The target is a bacterial DUF1330 domain-containing protein.

Target sequence: MTAYAILQADITDLDRYESYKPLAAASVAEYGGSYLLRGGDVVSLEGSPPRSRTVILEFESMDAAKRWYESASYSEARPIRQSASEGSLYLVEA

Starting minibinder sequence: SEEEEKRVSERKKEVEKRAYRIIVEKFGIEDEDEIIDARAALIFVMRPLKRMFKAGEISEEEAIRKMDELLDEEVFERLYREFKRKLRQ

Here is the predicted structure of the unmutated complex.
């Protein structure tokens, strides 16, 4: 019942987005998550071009991932990300 | 009190700002993810201190003292290493 949080974004304000990253990383550690993928180069193979940044987080469960997303800690970071980028953040259960 | 909470919050922000100088200048860390994780480690430790203070478990003076300890280079290096292990980087 491992869960993944998948962020796919195009950054529109680099300086604001940089301020988001440490807040997000602290919140991930607080809720027992870990980074599996953290913004590596993207190569488009088929279909519409993907957004330029991908982050994949791993959590022990869907409940843990939801608690992380809804947490006070991540809630501090979330509006910064949303104002500095365009994209999606969604959860997938293994 | 509200004024105590404001002072603790302001000190937390000041420690985060001063620690940035330690990360870049003293440790010579250039990797972007390592810098982010060093800053995140400070936030990870200081948030519980702020929560304990708000819950009455520690005083304003104790919270500020523990936050200021994070500006010691050896303390900070140990914290950063422990934090990185939690993230499985």
């Amino acid at each position: 019942m491992t869960a993944y949080a998948i962020l796919q974004a195009d950054i529109t304000d680099l300086d604001r987005y940089e301020s988001y990253k440490p807040l997000a990383a602290a919140s991930v550690a607080e809720y027992g998550g870990s980074y599996l993928l953290r913004g590596g180069d993207v190569v488009s193979l088929e279909g519409s071009p993907p957004r330029s940044r991908t982050v994949i987080l791993e959590f022990e469960s869907m409940d843990a991932a939801k608690r992380w997303y809804e947490s006070a800690s991540y809630s501090e970071a979330r509006p910064i990300r949303q104002s500095a980028s365009e994209g999606s953040l969604y959860l997938v259960e293994a | 009190s509200e004024e105590e909470e404001k002072r603790v919050s302001e000190r937390k922000k000041e420690v985060e700002k001063r620690a940035y100088r330690i990360i870049v200048e003293k440790f010579g860390i250039e990797d972007e993810d390592e810098i982010i994780d060093a800053r995140a480690a400070l936030i990870f430790v200081m948030r519980p201190l702020k929560r304990m203070f708000k819950a009455g478990e520690i005083s304003e003076e104790e919270a500020i003292r523990k936050m200021d300890e994070l500006l010691d280079e050896e303390v900070f290096e140990r914290l950063y290493r422990e934090f990185k292990r939690k993230l499985r980087q």

All structures and all shifts in binding described here are computed predictions, and none has been checked by experiment.

## Design 1

Problem: How does the binder mutation R47Y, in helix 2, compare with the starting design?

Solution: It underperforms in silico and is dropped. Arginine forms a salt bridge with target E76 and hydrogen-bonds to target S73, including its backbone. Tyrosine touches both residues and hydrogen-bonds to E76, which apparently does not make up for the lost charge pairing and bonds to S73.

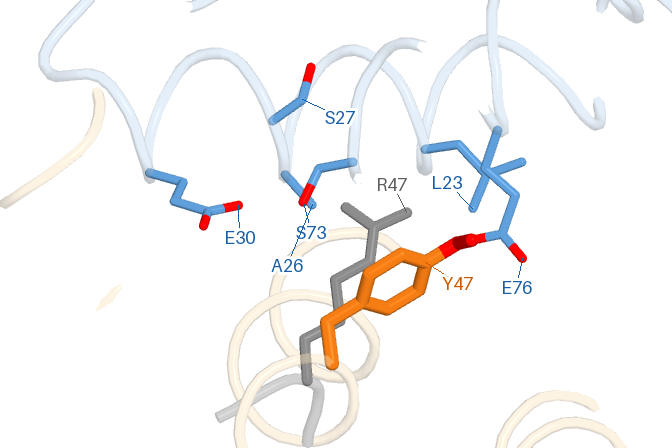
R47Y, with the old side chain in gray, the new one in orange, and target residues including S73 and E76 in blue. Each close-up shows one of several predicted models, with close polar atoms joined by dashes; a bond that most other predictions lack is treated as absent in the text.

## Design 2

Problem: What does R39Q, also in helix 2, do to the starting design?

Solution: The modelled interface improves, making this the running best. Both side chains rest against target P22, so the contacts do not explain why neutral glutamine does better than charged arginine.

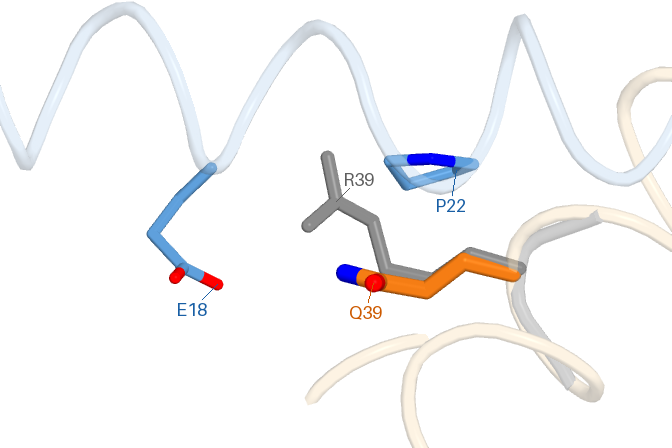
R39Q beside target E18 and P22.

## Design 3

Problem: With Q39 in place, how does R47W fare?

Solution: It comes out ahead in the prediction and is kept. Tryptophan trades the salt bridge with target E76 for a hydrogen bond, stays against target S73, and reaches target L23, A26 and S27. Binder K12 also gains a salt bridge with E76. The large indole ring probably suits this site because it combines a hydrogen bond with broader packing than tyrosine achieves.

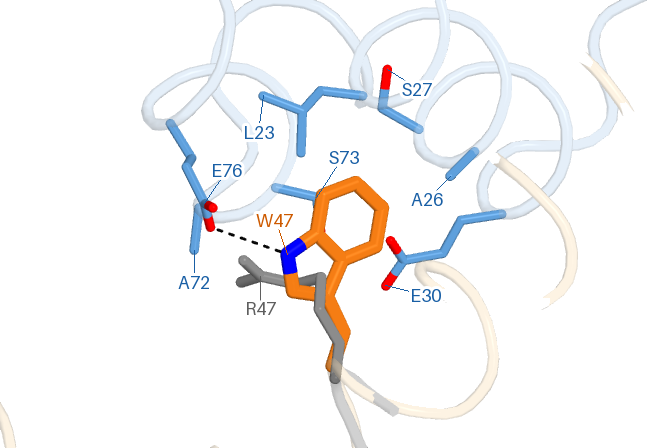
R47W among target L23, A26, S27, S73 and E76.

## Design 4

Problem: What happens when I36E puts a charge into helix 2?

Solution: The modelled interaction gets much weaker, so I36 stays. Like isoleucine, glutamate lies against target K21 and P22, and it adds salt bridges with target K21 and R38. However, binder E32 and D33 lose their own bridges to those residues. The new charge may merely compete with its neighbours while occupying a spot better suited to a nonpolar group.

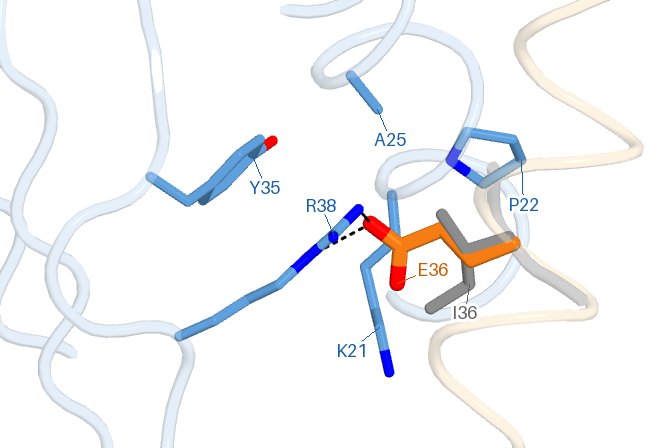
I36E with target K21, P22 and R38.

## Design 5

Problem: How does F44L, which removes an aromatic ring from helix 2, compare with the running best?

Solution: It ranks about the same and is not adopted here. Phenylalanine touches target A29 and E30, whereas leucine reaches only E30. The ring's contact with A29 seems dispensable.

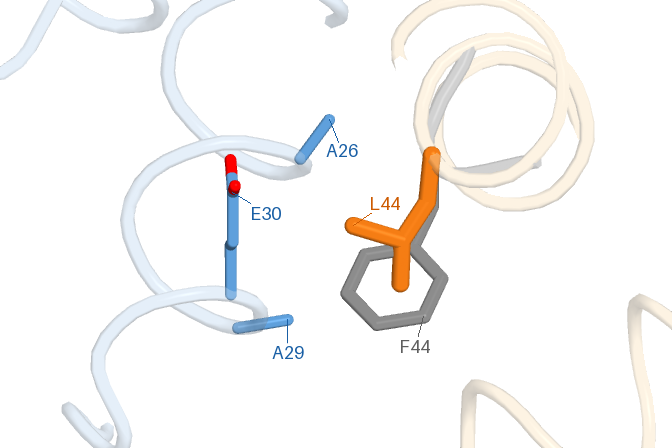
F44L near target A26, A29 and E30.

## Design 6

Problem: What is the effect of D33K+I36V+F44H, all in helix 2?

Solution: The prediction is essentially level, and the running best stands. Lysine loses the aspartate's salt bridge with target R38 but still touches that residue and hydrogen-bonds to its backbone. Valine preserves the contacts with target K21 and P22, and histidine those with target A29 and E30. Covering the same surface may be why the combination is tolerated.

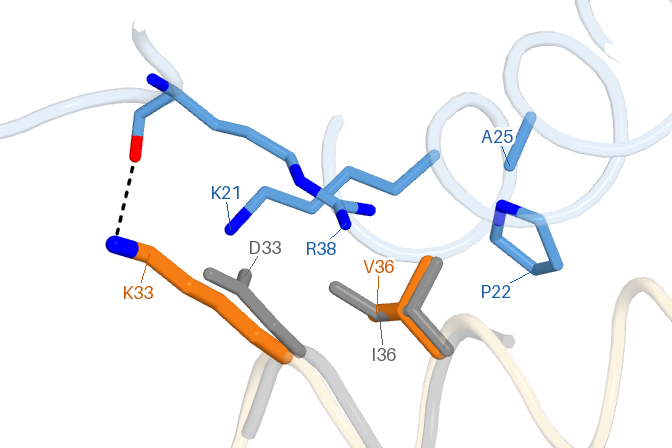
I36V and D33K with target K21, P22 and R38.

## Design 7

Problem: How does the binder respond to D37E+A40L+F44L in helix 2?

Solution: The design ranks far lower and is discarded. It cannot be placed reliably on the target, so its contacts are unknown. In the running best, binder D37 pairs with target R38, and A40 nestles against target P22, A25 and A26. Since F44L alone is neutral, suspicion falls on the longer acid at 37 or the added bulk at 40, though neither is isolated.

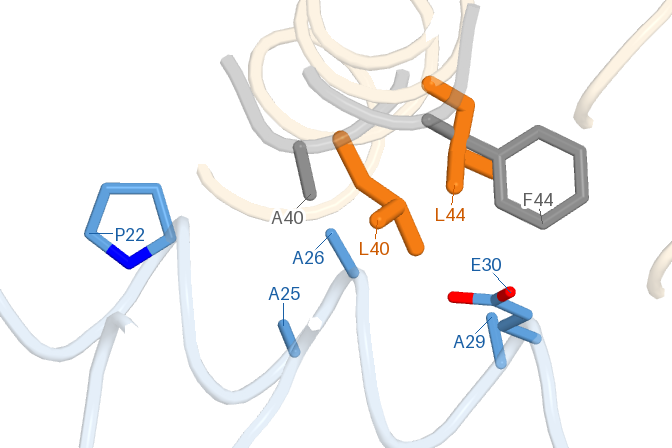
A40L and F44L with target P22, A25, A26, A29 and E30.

## Design 8

Problem: What comes of E16D+F44L+M46Q, spanning helices 1 and 2?

Solution: This design outperforms the running best in silico, and all three mutations carry forward. Binder positions 16 and 46 have no stable contact with the target before or after, and leucine again keeps target E30 while giving up A29. Elsewhere, binder F83 gains contact with target A25, and binder K12 loses its bridge to target E76. These shifts do not clearly explain the gain, and no single mutation can be credited.

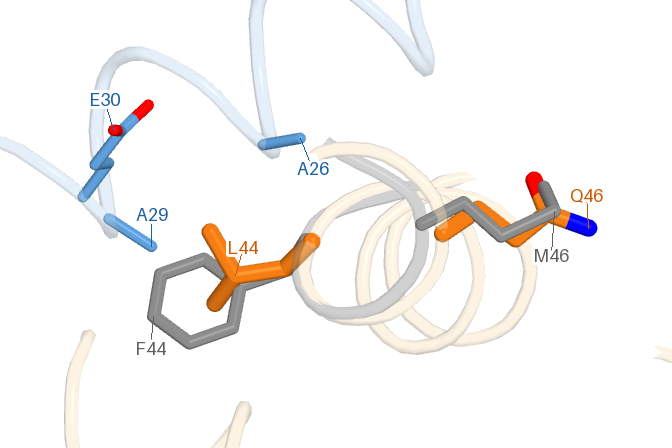
F44L and M46Q shown with target A26, A29 and E30.

## Design 9

Problem: How does I43M, in helix 2, fare against the new running best?

Solution: The modelled interface deteriorates, so I43 is retained. Isoleucine sits against target P22, L23 and A26. Methionine loses A26, although binder L44 picks it up. A branched, less flexible side chain probably fits this nonpolar patch more snugly.

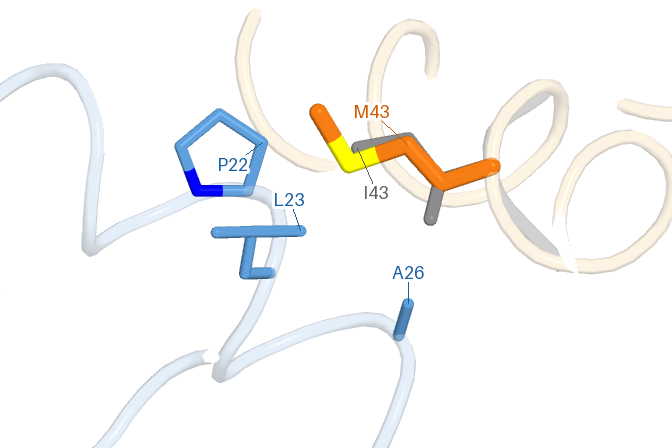
I43M facing target P22, L23 and A26.

## Design 10

Problem: What does the small, polar side chain of L44S change?

Solution: The modelled interaction holds steady, and L44 remains. Serine gives up leucine's contact with target E30 and only grazes target A26, while binder W47 settles against target E76. Position 44 again appears permissive.

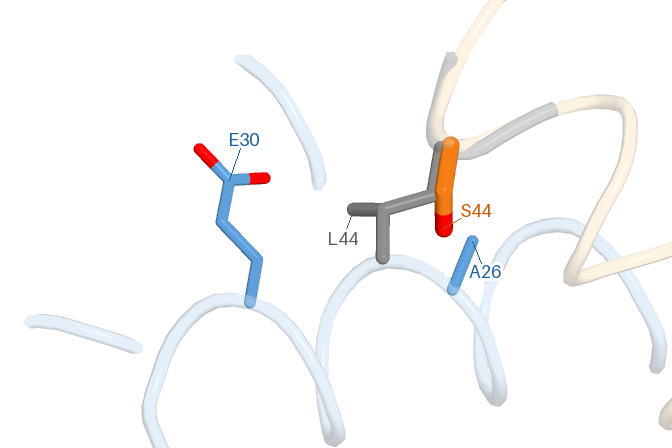
L44S near target A26 and E30.

## Design 11

Problem: Where does D37Y, in helix 2, rank?

Solution: It ranks much lower and is rejected. Tyrosine touches target R38 and hydrogen-bonds to it, but cannot reproduce the aspartate's salt bridge. In helix 4, binder F83 loses target A25 and A26, and binder L87 loses target A29. The missing charge is a likely cost, and the bulky ring may also disturb how the binder sits.

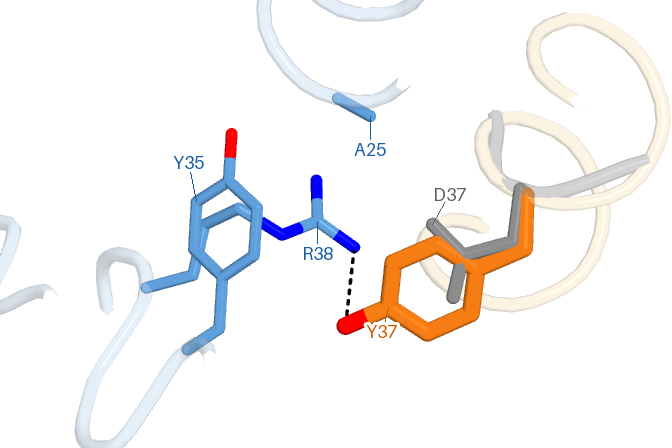
D37Y with target A25, Y35 and R38.

## Design 12

Problem: W47F exchanges one aromatic side chain for another. What follows?

Solution: It comes out behind in the prediction, and W47 stays. Phenylalanine still meets target A26 and S73 but loses target L23 and S27, along with the hydrogen bond to target E76. A new salt bridge from binder K50 to E76 does not compensate. Both the reach of the indole and its NH group plausibly matter.

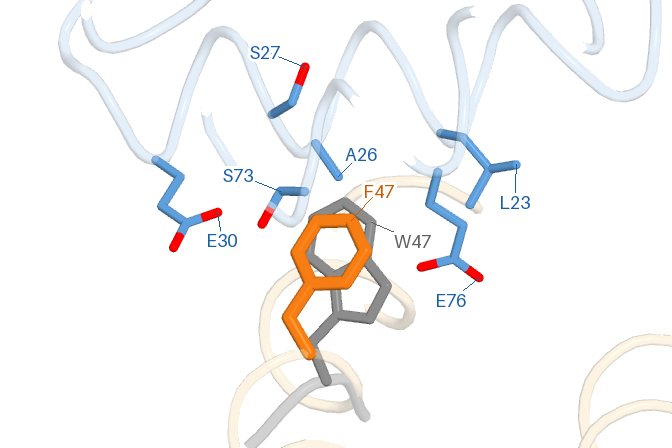
W47F among target L23, A26, S27, S73 and E76.

## Design 13

Problem: How does D33Q+A40V+L44K affect the helix 2 interface?

Solution: The modelled interface deteriorates sharply, and the mutations are dropped. Glutamine replaces a salt bridge to target R38 with a hydrogen bond, valine keeps target A25 and A26 but loses P22, and lysine makes no lasting contact in place of leucine's with target E30. Binder I36 also loses target P22, binder D37 its bridge to R38, and binder F83 its contact with A25. Positions 33 and 44 tolerate other changes, so crowding at 40 is a reasonable but unproven explanation.

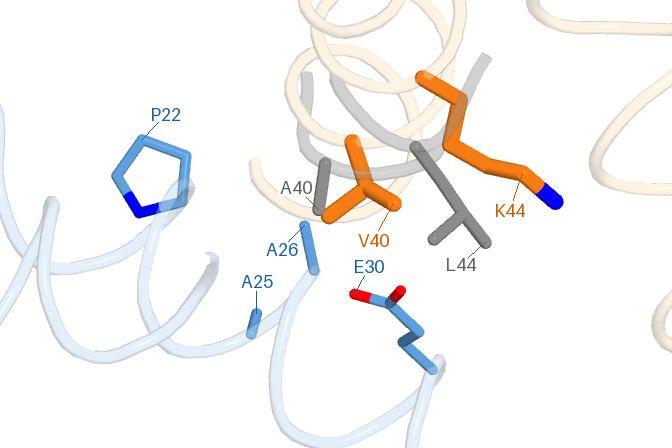
A40V and L44K with target P22, A25, A26 and E30.

## Design 14

Problem: What results from E32D+I36T+D37P, in the early part of helix 2?

Solution: The design underperforms heavily in silico and is set aside. No dependable bound arrangement emerges. The original residues supply salt bridges to target K21 and R38 and packing against target K21 and P22. Proline removes a charge and may distort the helix, but the shorter acid and the more polar threonine could also contribute.

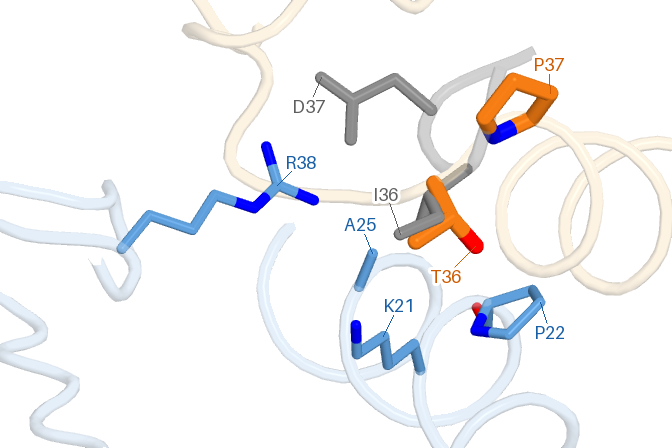
I36T and D37P, laid onto the earlier design's pose, with target K21, P22, A25 and R38.

## Design 15

Problem: D33A+I36V+L87A shortens side chains in helices 2 and 4. How does it compare?

Solution: It roughly ties in the prediction, leaving the running best unchanged. A33 loses the salt bridge to target R38 but still touches it and hydrogen-bonds to it through the binder backbone. V36 keeps target K21 and P22, while A87 lets go of target A29. Binder A40 and F83 shed some packing, and binder L44 gains target A26. Neither D33 nor L87 looks essential in this combination.

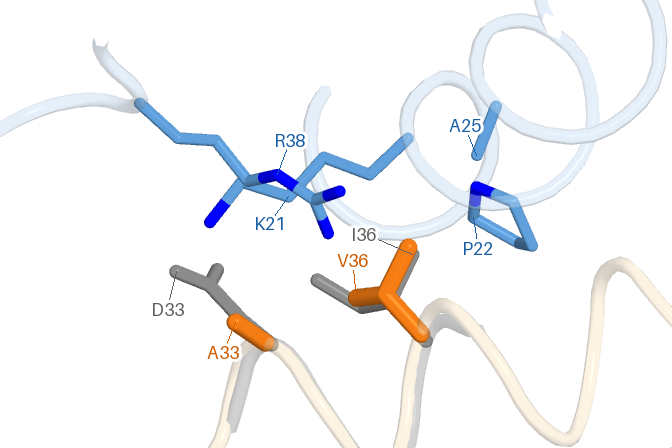
I36V and D33A with target K21, P22 and R38.

## Design 16

Problem: What does a flexible, nonpolar side chain do in D37M?

Solution: The modelled interaction gets weaker, so D37 is kept. Methionine only brushes target R38, where aspartate forms a salt bridge. Binder D33 also loses its packing against R38, and binder F83 loses target A25. Together with D37Y, this suggests that the negative charge matters here.

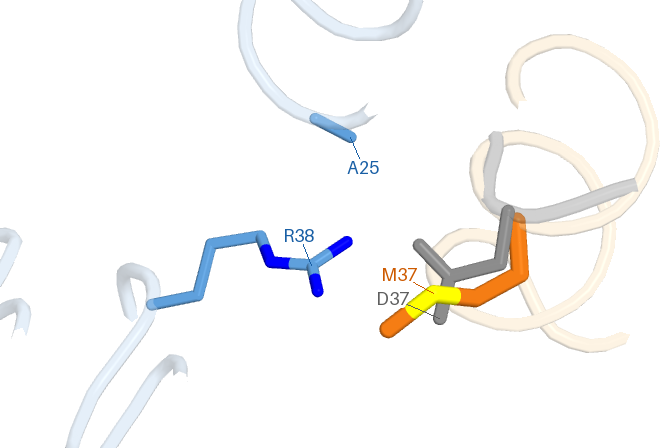
D37M beside target A25 and R38.

## Design 17

Problem: How does D33N, which swaps an acid for its amide, fare?

Solution: It performs on a par in silico and is not taken up. Asparagine stays against target R38 without the salt bridge. Elsewhere, binder K50 pairs with target E76, and binder K84 comes near the like-charged R38. The charge at 33 seems less important than the one at 37, although they share a partner.

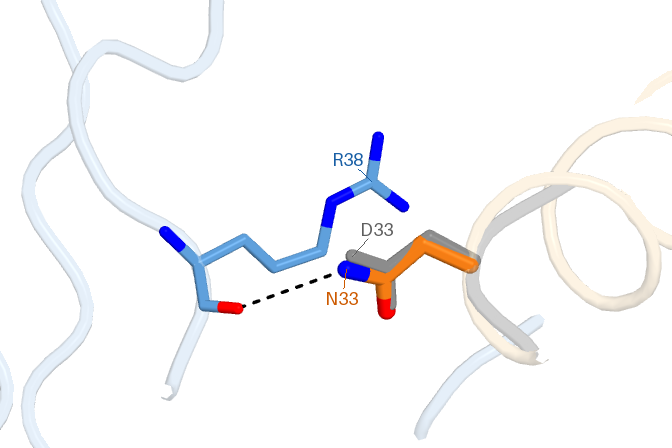
D33N next to target R38.

## Design 18

Problem: What is the outcome of L44H+R51H+K86V, across helices 2 and 4?

Solution: It comes out far behind in the prediction and is not kept. H44 retains contact with target E30. H51 hydrogen-bonds to target E76, where arginine only skims target E30 and S73, and V86 keeps little of lysine's contact with target A29. Binder W47 leaves target L23, A26 and S27 for target A72 and E76, and binder K50 gains a bridge to E76. The shifted tryptophan may account for the decline, but it cannot be traced to one mutation.

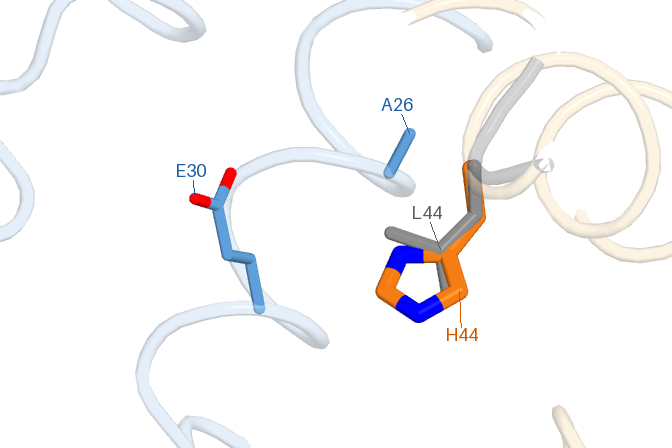
L44H near target A26 and E30.

## The overall best

Design 8 is the overall best, carrying E16D+R39Q+F44L+M46Q+R47W relative to the start. It ranks far higher than the starting design, and its interface is predicted with confidence.

Final sequence: SEEEEKRVSERKKEVDKRAYRIIVEKFGIEDEDEIIDAQAALILVQWPLKRMFKAGEISEEEAIRKMDELLDEEVFERLYREFKRKLRQ

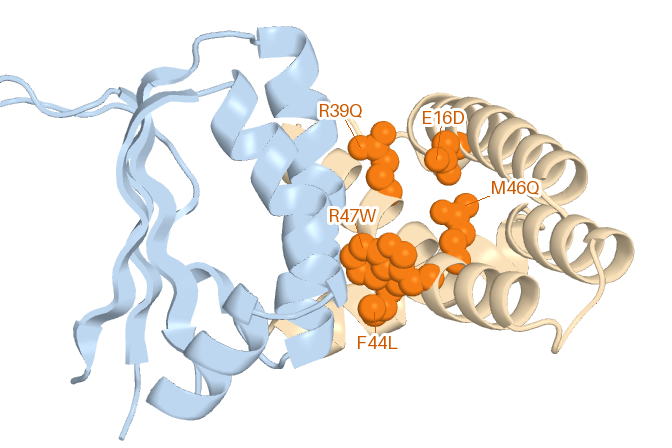
The whole final complex, with the target in pale blue, the binder in pale orange, and side chains that differ from the start as orange spheres.

## What this target wants

The predictions favor a binder whose helix 2 lays nonpolar side chains along the target helix from K21 to E30, supported by binder F83, K86 and L87 near target A29. Binder position 47 does best with tryptophan, which spans target L23, A26, S27 and S73 and hydrogen-bonds to target E76. They also favor aspartate at 37 to pair with target R38, isoleucine at 43, a branched nonpolar residue at 36, glutamine over arginine at 39, and probably a small alanine at 40. Binder positions 33 and 44 accept more variety.

The changes to avoid, according to the predictions, are smaller aromatic rings at 47, uncharged replacements at 37, glutamate at 36 and methionine at 43. Extra bulk at 40 also looks risky, though that evidence comes only from combined mutations.